The target is a tyrosine specific protein phosphatase domain-containing protein from the TACK group.

Target sequence: MHQVSVKMKKPRNFSFIDEFVAGSALINSKEEVEWLSANGVRTVISLVEPSREVKEIMEELGIENMLFPVEDFEAPPLEVLASIIEIIRERERRGEKVLVHCFAGCGRTGTVLACYLISKGMRPDDALSYLNSKRPCSLESQAQYNALWYYYSYISMSRSGHSSQRDDKEYPH

Starting nanobody, numbered sequentially along the chain: EVQLVESGGGLVQAGESLRLSCAASGSIANAFYVGWYRQPPGKQREGVAAIYSDGETTYAESVKGRFAISKANAKNTVYLQMNSLRPEDTAVYYCKVSRNGLNYWGQGTQVTVSS

Predicted structure:
């Protein structure tokens, strides 16, 4: 005897990296959007455009979808990346959960998530190590890795020039 | 290290079908994900279909309902069944395996769909 059940469906490669921010692969179905809504996600940052059907369901369920298209194996330009991170941090300060996704949920998504961690005080290699402890895949290219350092330098210059107290002979930066 | 070899590409007419194969030199049973990507003429490479370790799939919207990804772990082979082909499906198709934090790519197979 078969029971017919309507089931919400977790997006592929979905995980929260902290209380508010998550990554996943492309959202492909109504059931996945319903799962996101039921789990408190209010903003979806898309690095690859979802279908019209998926976007319409997000609108119906009160999920804000923001599109920042990024070519596979690349990173958003620094200005776009900084804007994305500010959006994420603003939603987090309101206690709202945010999803970042691309096609597979690895390289492009990982780049944004790592930069989010950098914005919260981590150095690039620590952010990447933490991210890899929470997700089964992340950065896929040198350009994506370089973007972490570009973003880190950007916020470091905005906040201050630095202490030069080091044990080494060289003076970094 | 995993080596990947795609096959099954060719020239077909719109509306026809092709089945691509990707033979792996090592086990794909424990790969986090296996996927097909394509590079249309003059464009960047884009994701087409992926199958994850739990058997769940993701498709690009442009191919959903027409393409089906599958894998045969005993043969270390990934397939892409492409039905109802259109001229805009013309591209070099690449197989990708993500395993243990590493990405492996095939050399690609050409698919050309004429009107």

All structures and outcomes here are computed rather than measured, with each substitution judged by how favorable its predicted interface looks.

## Round 1

F32N+S98N changes a CDR1 phenylalanine resting against target N13, P136 and C137, and a CDR3 serine that grazes C137. The result is a predicted gain, and this design becomes the reference. N32 hydrogen-bonds to the target's P136 backbone and N98 to E140, which binder Y33 and N103 now also bond to. A richer polar network probably helps, though neither substitution is tested alone.

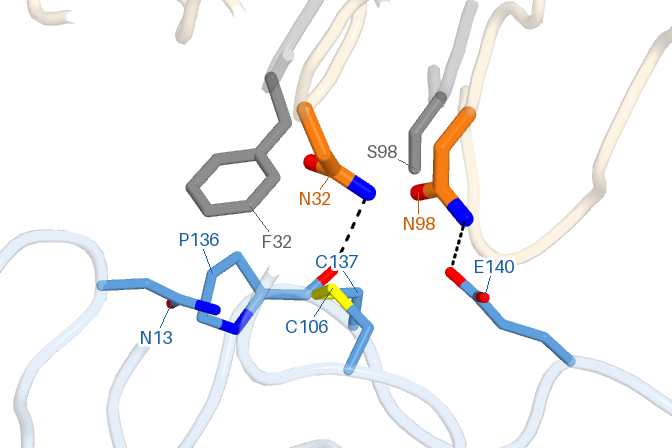
F32N+S98N near target P136, C137 and E140, with old side chains gray, new ones orange and target residues blue. Dashes in these pictures mark polar contacts in a single prediction; the description keeps to bonds found in a majority of the models.

## Round 2

D54T+T58A alters CDR2, where D54 brushes target R12 and T58 lies against target F103. The modelled interaction gets much weaker. No reliable pose emerges, so lost packing at position 58 is only a possible cause.

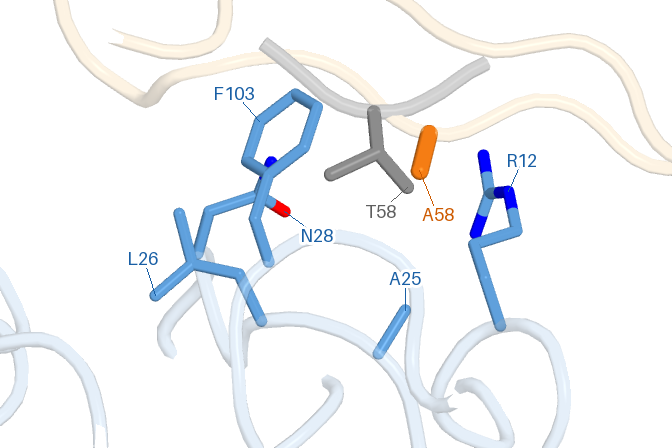
T58A beside target R12, L26 and F103.

## Round 3

Y33L+A50I replaces a tyrosine that touches target A104 and C106 and hydrogen-bonds to E140, along with an alanine just reaching target F103. The prediction is essentially unchanged, and the reference stays. L33 makes little contact and the binder loses three hydrogen bonds to E140, but I50 packs against target F103 and A104. The two effects may cancel.

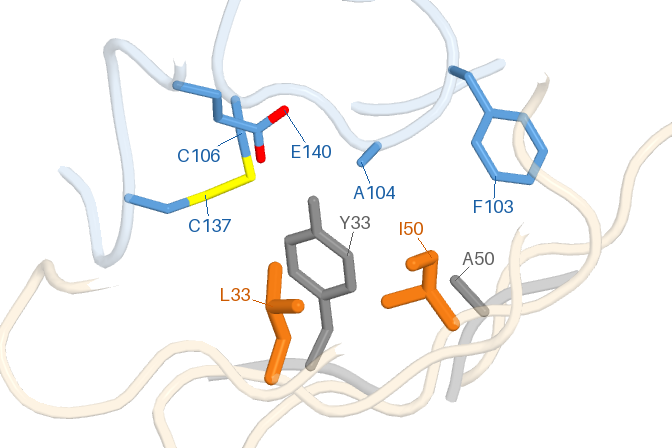
Y33L+A50I with target F103, A104, C106 and E140.

## Round 4

K96R changes a CDR3 lysine that leans on target F73 and forms a salt bridge with E140. A large predicted loss follows, with no dependable pose. Positive charge alone is evidently insufficient, and arginine's broad guanidinium group may fit poorly here.

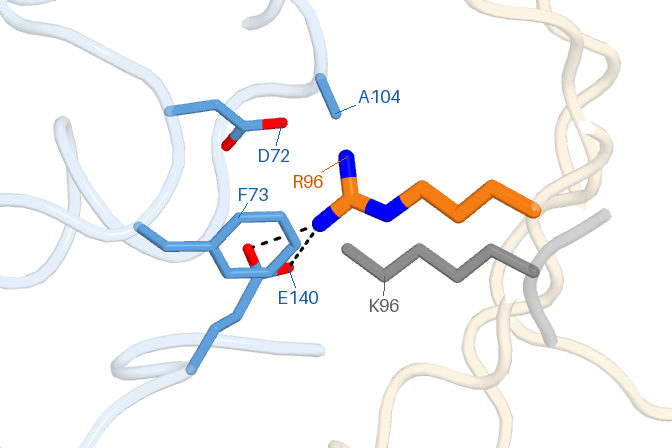
K96R near target D72, F73 and E140.

## Round 5

Y52V+Y59F changes two CDR2 tyrosines. Y52 contacts target N13 and hydrogen-bonds to the A104 backbone, while Y59 bonds to target N28 through its own backbone. The modelled interaction weakens sharply, and the binder cannot be placed confidently. Phenylalanine could keep a backbone bond, whereas valine lacks tyrosine's reach and hydroxyl, making position 52 the likelier cause.

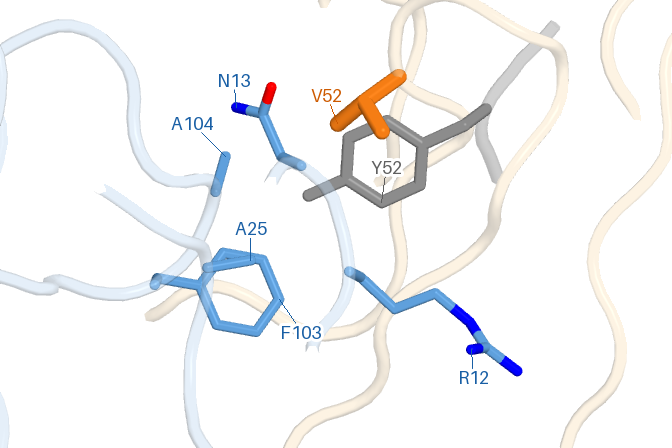
Y52V beside target R12, N13 and A104.

## Round 6

Y33M+E56S removes the tyrosine bonded to target E140 and a CDR2 glutamate that forms salt bridges with target K9 and R12. The predicted loss is large and leaves no trustworthy pose. Methionine cannot supply the hydroxyl, nor serine the charge, so either could be responsible.

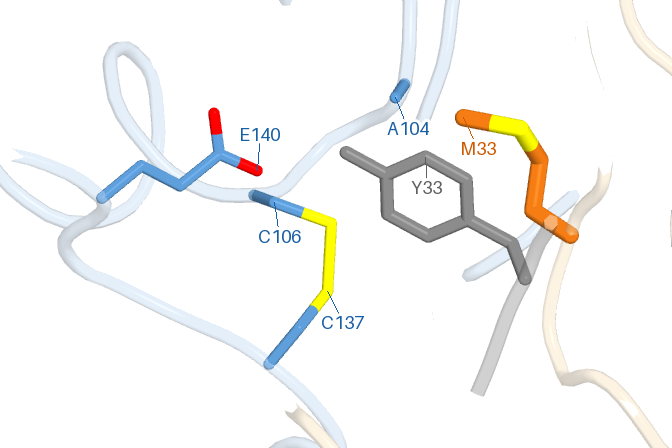
Y33M with target A104, C106 and E140.

## Round 7

K96W puts a large aromatic ring in place of the lysine that contacts target F73 and pairs with E140. The modelled interaction gets weaker. W96 packs against both residues, but the salt bridge disappears, as do the bonds from binder N98 and N103 to E140. The ring seems to disturb the polar network around this glutamate.

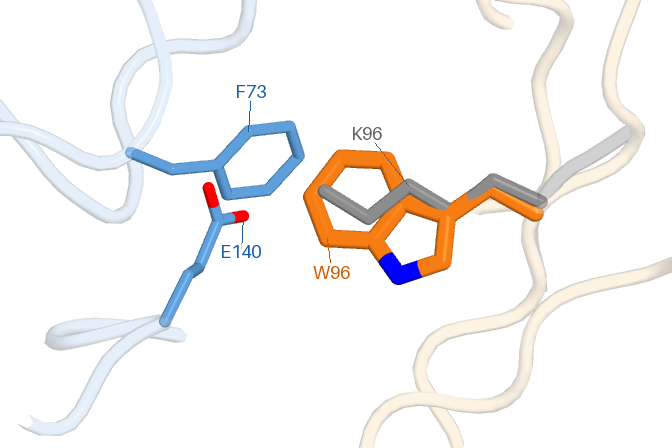
K96W with target F73 and E140.

## Round 8

N103G removes a CDR3 side chain that lies against target E140 and hydrogen-bonds to its backbone. This brings a predicted gain and a new reference. G103 only skims target F73 and E140, so direct contacts do not explain the improvement. Glycine may relieve crowding or let the loop adopt a better shape.

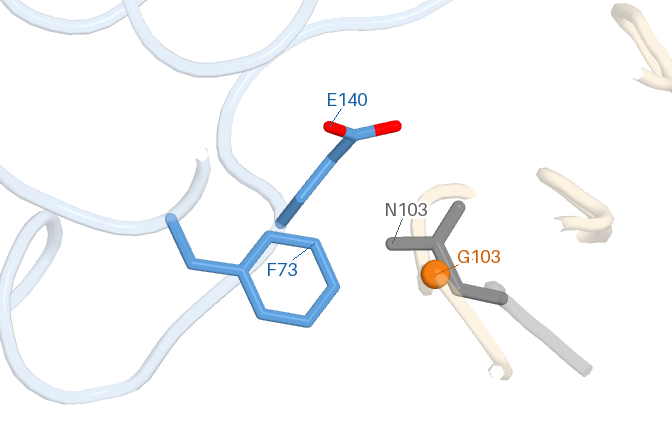
N103G near target F73 and E140.

## Round 9

K96W is now made alongside G103, where the lysine touches target F73 and forms salt bridges with both D72 and E140. There is no appreciable predicted change, and the reference keeps K96. W96 packs against F73 and E140 and this time hydrogen-bonds to E140, while binder Y37 reaches F73 and G47 bonds to D72. Glycine may leave the ring room to compensate for the lost salt bridges: a substitution's effect depends on its neighbors.

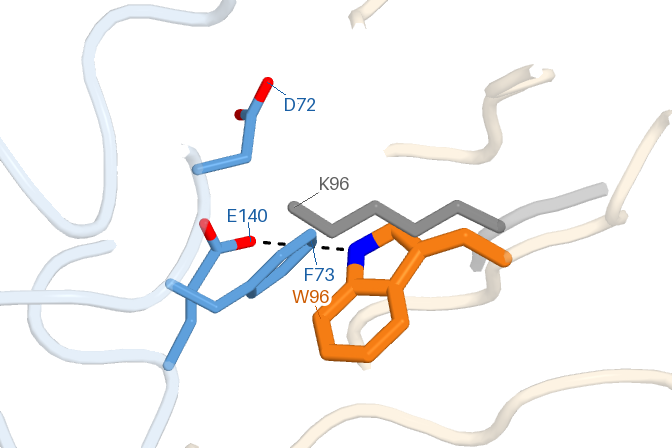
K96W with target D72, F73 and E140.

## Round 10

N98S+G103N restores two starting residues, replacing the asparagine bonded to target E140 and the glycine that skims F73 and E140. The modelled interaction becomes far weaker. S98 holds no stable contact, and N103 only brushes E140. Since reversing round 8 should account for just part of so large a drop, the N98 hydrogen bond probably matters too.

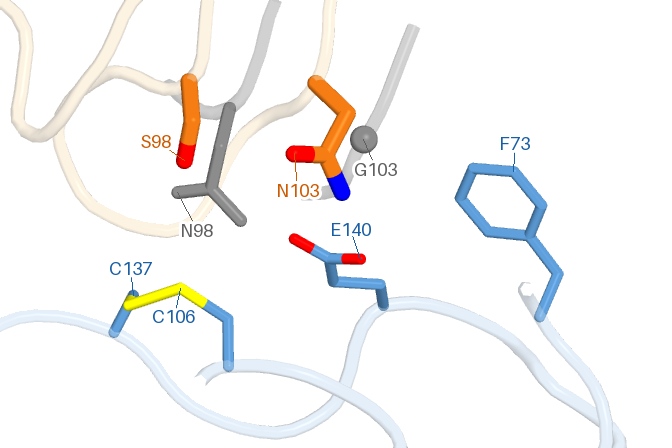
N98S+G103N near target F73, C137 and E140.

## Round 11

N32Y+Y52L changes the asparagine bonded to the target's P136 backbone and the tyrosine that touches target R12 and N13 and bonds to the A104 backbone. The outcome is a predicted loss. Y32 packs against P136 and C137, and L52 against R12 and A104, but both hydrogen bonds are gone. Packing alone seems a poor replacement at one or both sites.

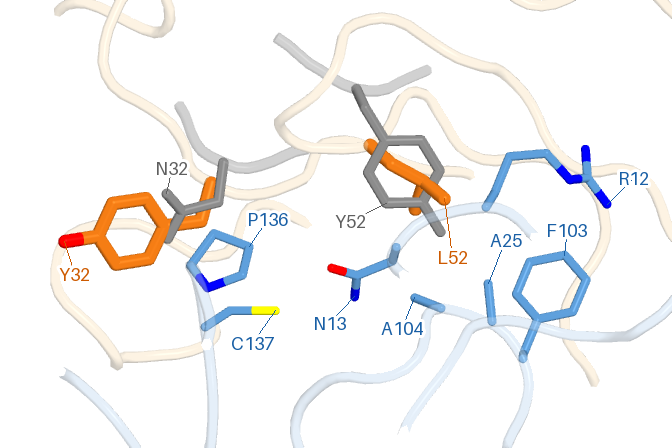
N32Y+Y52L with target R12, A104, P136 and C137.

## Round 12

G103R adds a long, charged side chain where glycine scarcely meets target F73 and E140. The modelled interaction weakens. Yet R103 packs against E140 and hydrogen-bonds to the target backbone at L139 and E140. As with asparagine here, extra contacts may cost more in crowding or loop strain than they return.

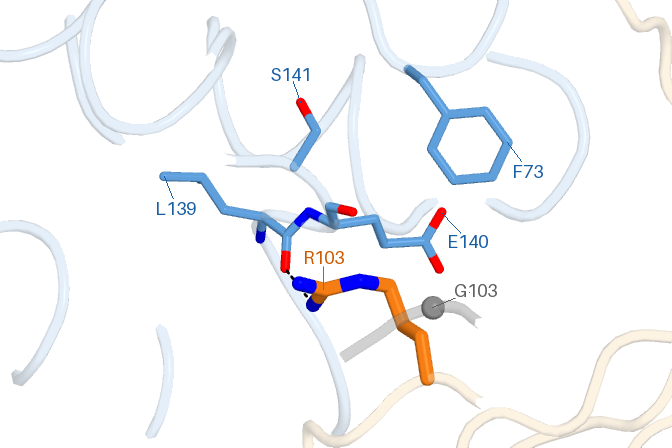
G103R beside target F73, L139 and E140.

## Round 13

Y33W enlarges the CDR1 ring that sits against target A104 and C106 and hydrogen-bonds to E140. This single substitution causes a large predicted loss. W33 keeps the packing but loses the bond. Because L33 also lost it in the neutral pair of round 3, tryptophan's bulk may be part of the problem.

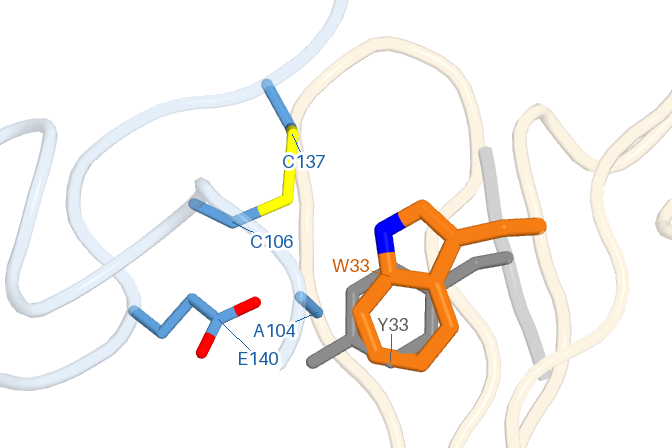
Y33W with target A104, C106 and E140.

## Round 14

Y33D+E56D replaces the tyrosine bonded to target E140 and shortens the glutamate paired with target R12. The modelled interaction is much weaker, with no convincing pose. D33 would bring negative charge near E140, and D56 may fall short of R12, but their effects cannot be separated.

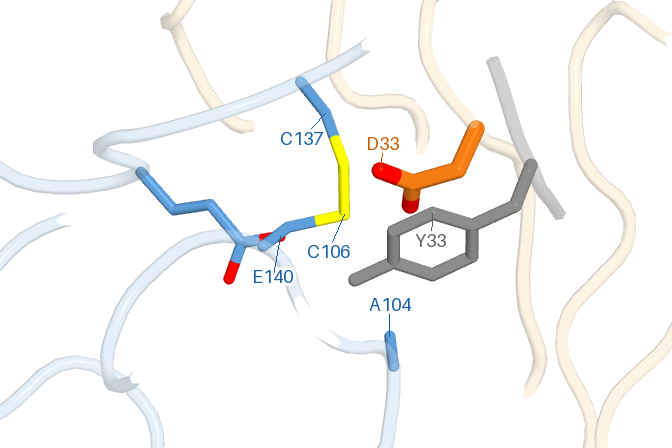
Y33D near target A104, C106 and E140.

## Round 15

K96N+G103M changes the lysine that touches target F73 and pairs with D72 and E140, plus the glycine nearby. A predicted loss results. N96 makes no lasting contact, while M103 packs against F73 and E140. Asparagine is probably too short to replace lysine, and methionine may crowd a site that prefers glycine.

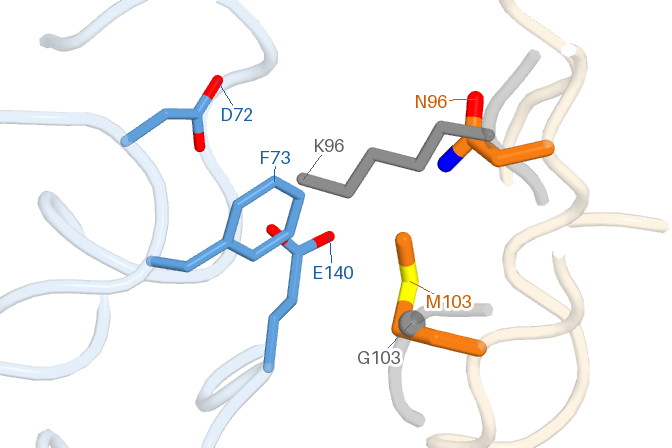
K96N+G103M with target D72, F73 and E140.

## Round 16

K96W+G101L replaces that same lysine and a CDR3 glycine that just grazes target L139 and E140. The modelled interaction gets much stronger, and this design becomes the reference. W96 makes the contacts seen in round 9, while L101 packs against target L139, S141 and Y145. K96W alone was neutral on the same background, so the gain points to leucine, which probably covers a largely hydrophobic patch that glycine left open. Whether it needs W96 is untested.

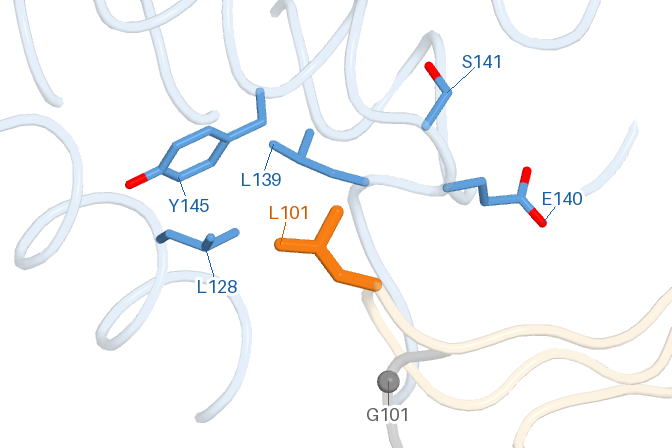
G101L near target L139, S141 and Y145, with the old binder laid onto the new pose.

## Round 17

Y33S+Y52D replaces two tyrosines that flank target A104, with Y33 hydrogen-bonding to E140 and Y52 to the A104 backbone. The predicted loss is large, and no reliable pose remains. Such short polar side chains probably can neither cover this surface nor reach those partners.

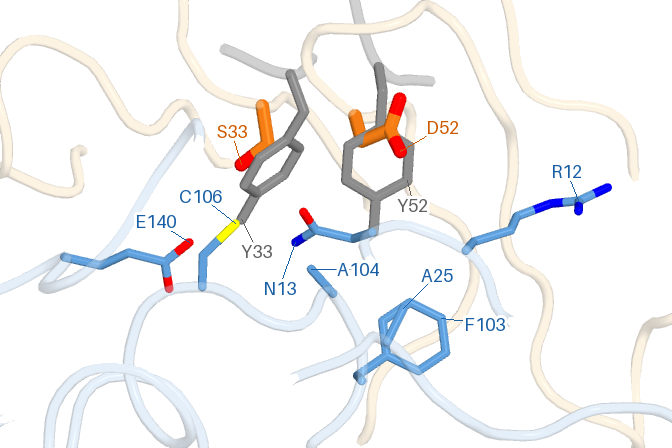
Y33S+Y52D with target N13, A104, C106 and E140.

## Round 18

Y33K+Y52E puts longer, charged residues in place of the same tyrosines, which also touch target C106 and N13, respectively. The modelled interaction gets far weaker, again without a credible pose. Flexible charged chains seem poor substitutes for rings around target A104, and glutamate cannot donate a hydrogen bond to its backbone.

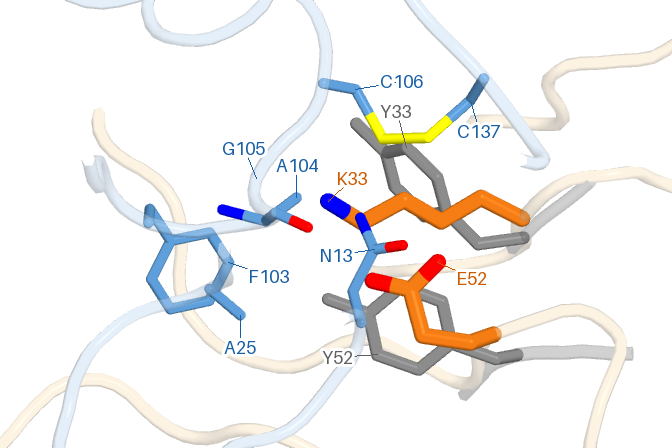
Y33K+Y52E near target N13, A104 and C106, with the variant laid onto the earlier design's pose.

## What the predictions favor

The best design comes from round 16 and carries F32N+K96W+S98N+G101L+N103G. Its interface is confidently modelled and represents a large predicted gain over the start.

Final nanobody: EVQLVESGGGLVQAGESLRLSCAASGSIANANYVGWYRQPPGKQREGVAAIYSDGETTYAESVKGRFAISKANAKNTVYLQMNSLRPEDTAVYYCWVNRNLLGYWGQGTQVTVSS

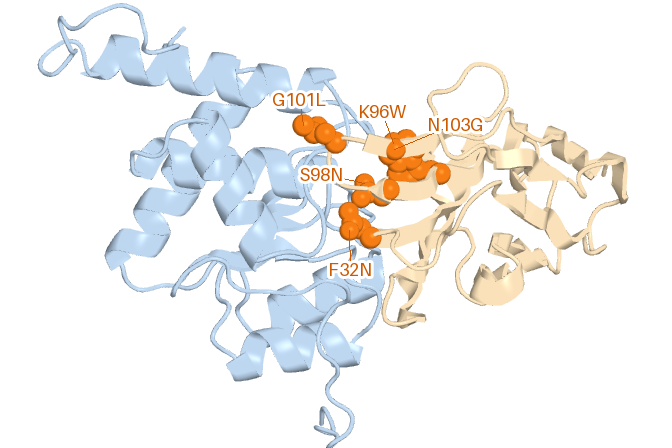
The final complex, with the target pale blue, the binder pale orange and side chains that differ from the start shown as orange spheres.

The predictions favor surrounding target E140 with hydrogen-bond donors, here binder Y33, W96 and N98, and covering target L139 and Y145 with a hydrophobic side chain such as L101. Binder position 103 does best as glycine. With that glycine present, position 96 accepts either lysine or tryptophan against target F73.

Elsewhere, the favored design bonds to the target backbone through N32 and Y52, and pairs E56 with target R12, although these positions were changed only in combination. Framework residues Y37 and W105 add aromatic packing against target F73.

The predictions argue against arginine at binder positions 96 or 103, tryptophan at 33, and replacing both Y33 and Y52 with small or charged residues. They also caution against adding contacts for their own sake, since fit around target E140 appears to matter more.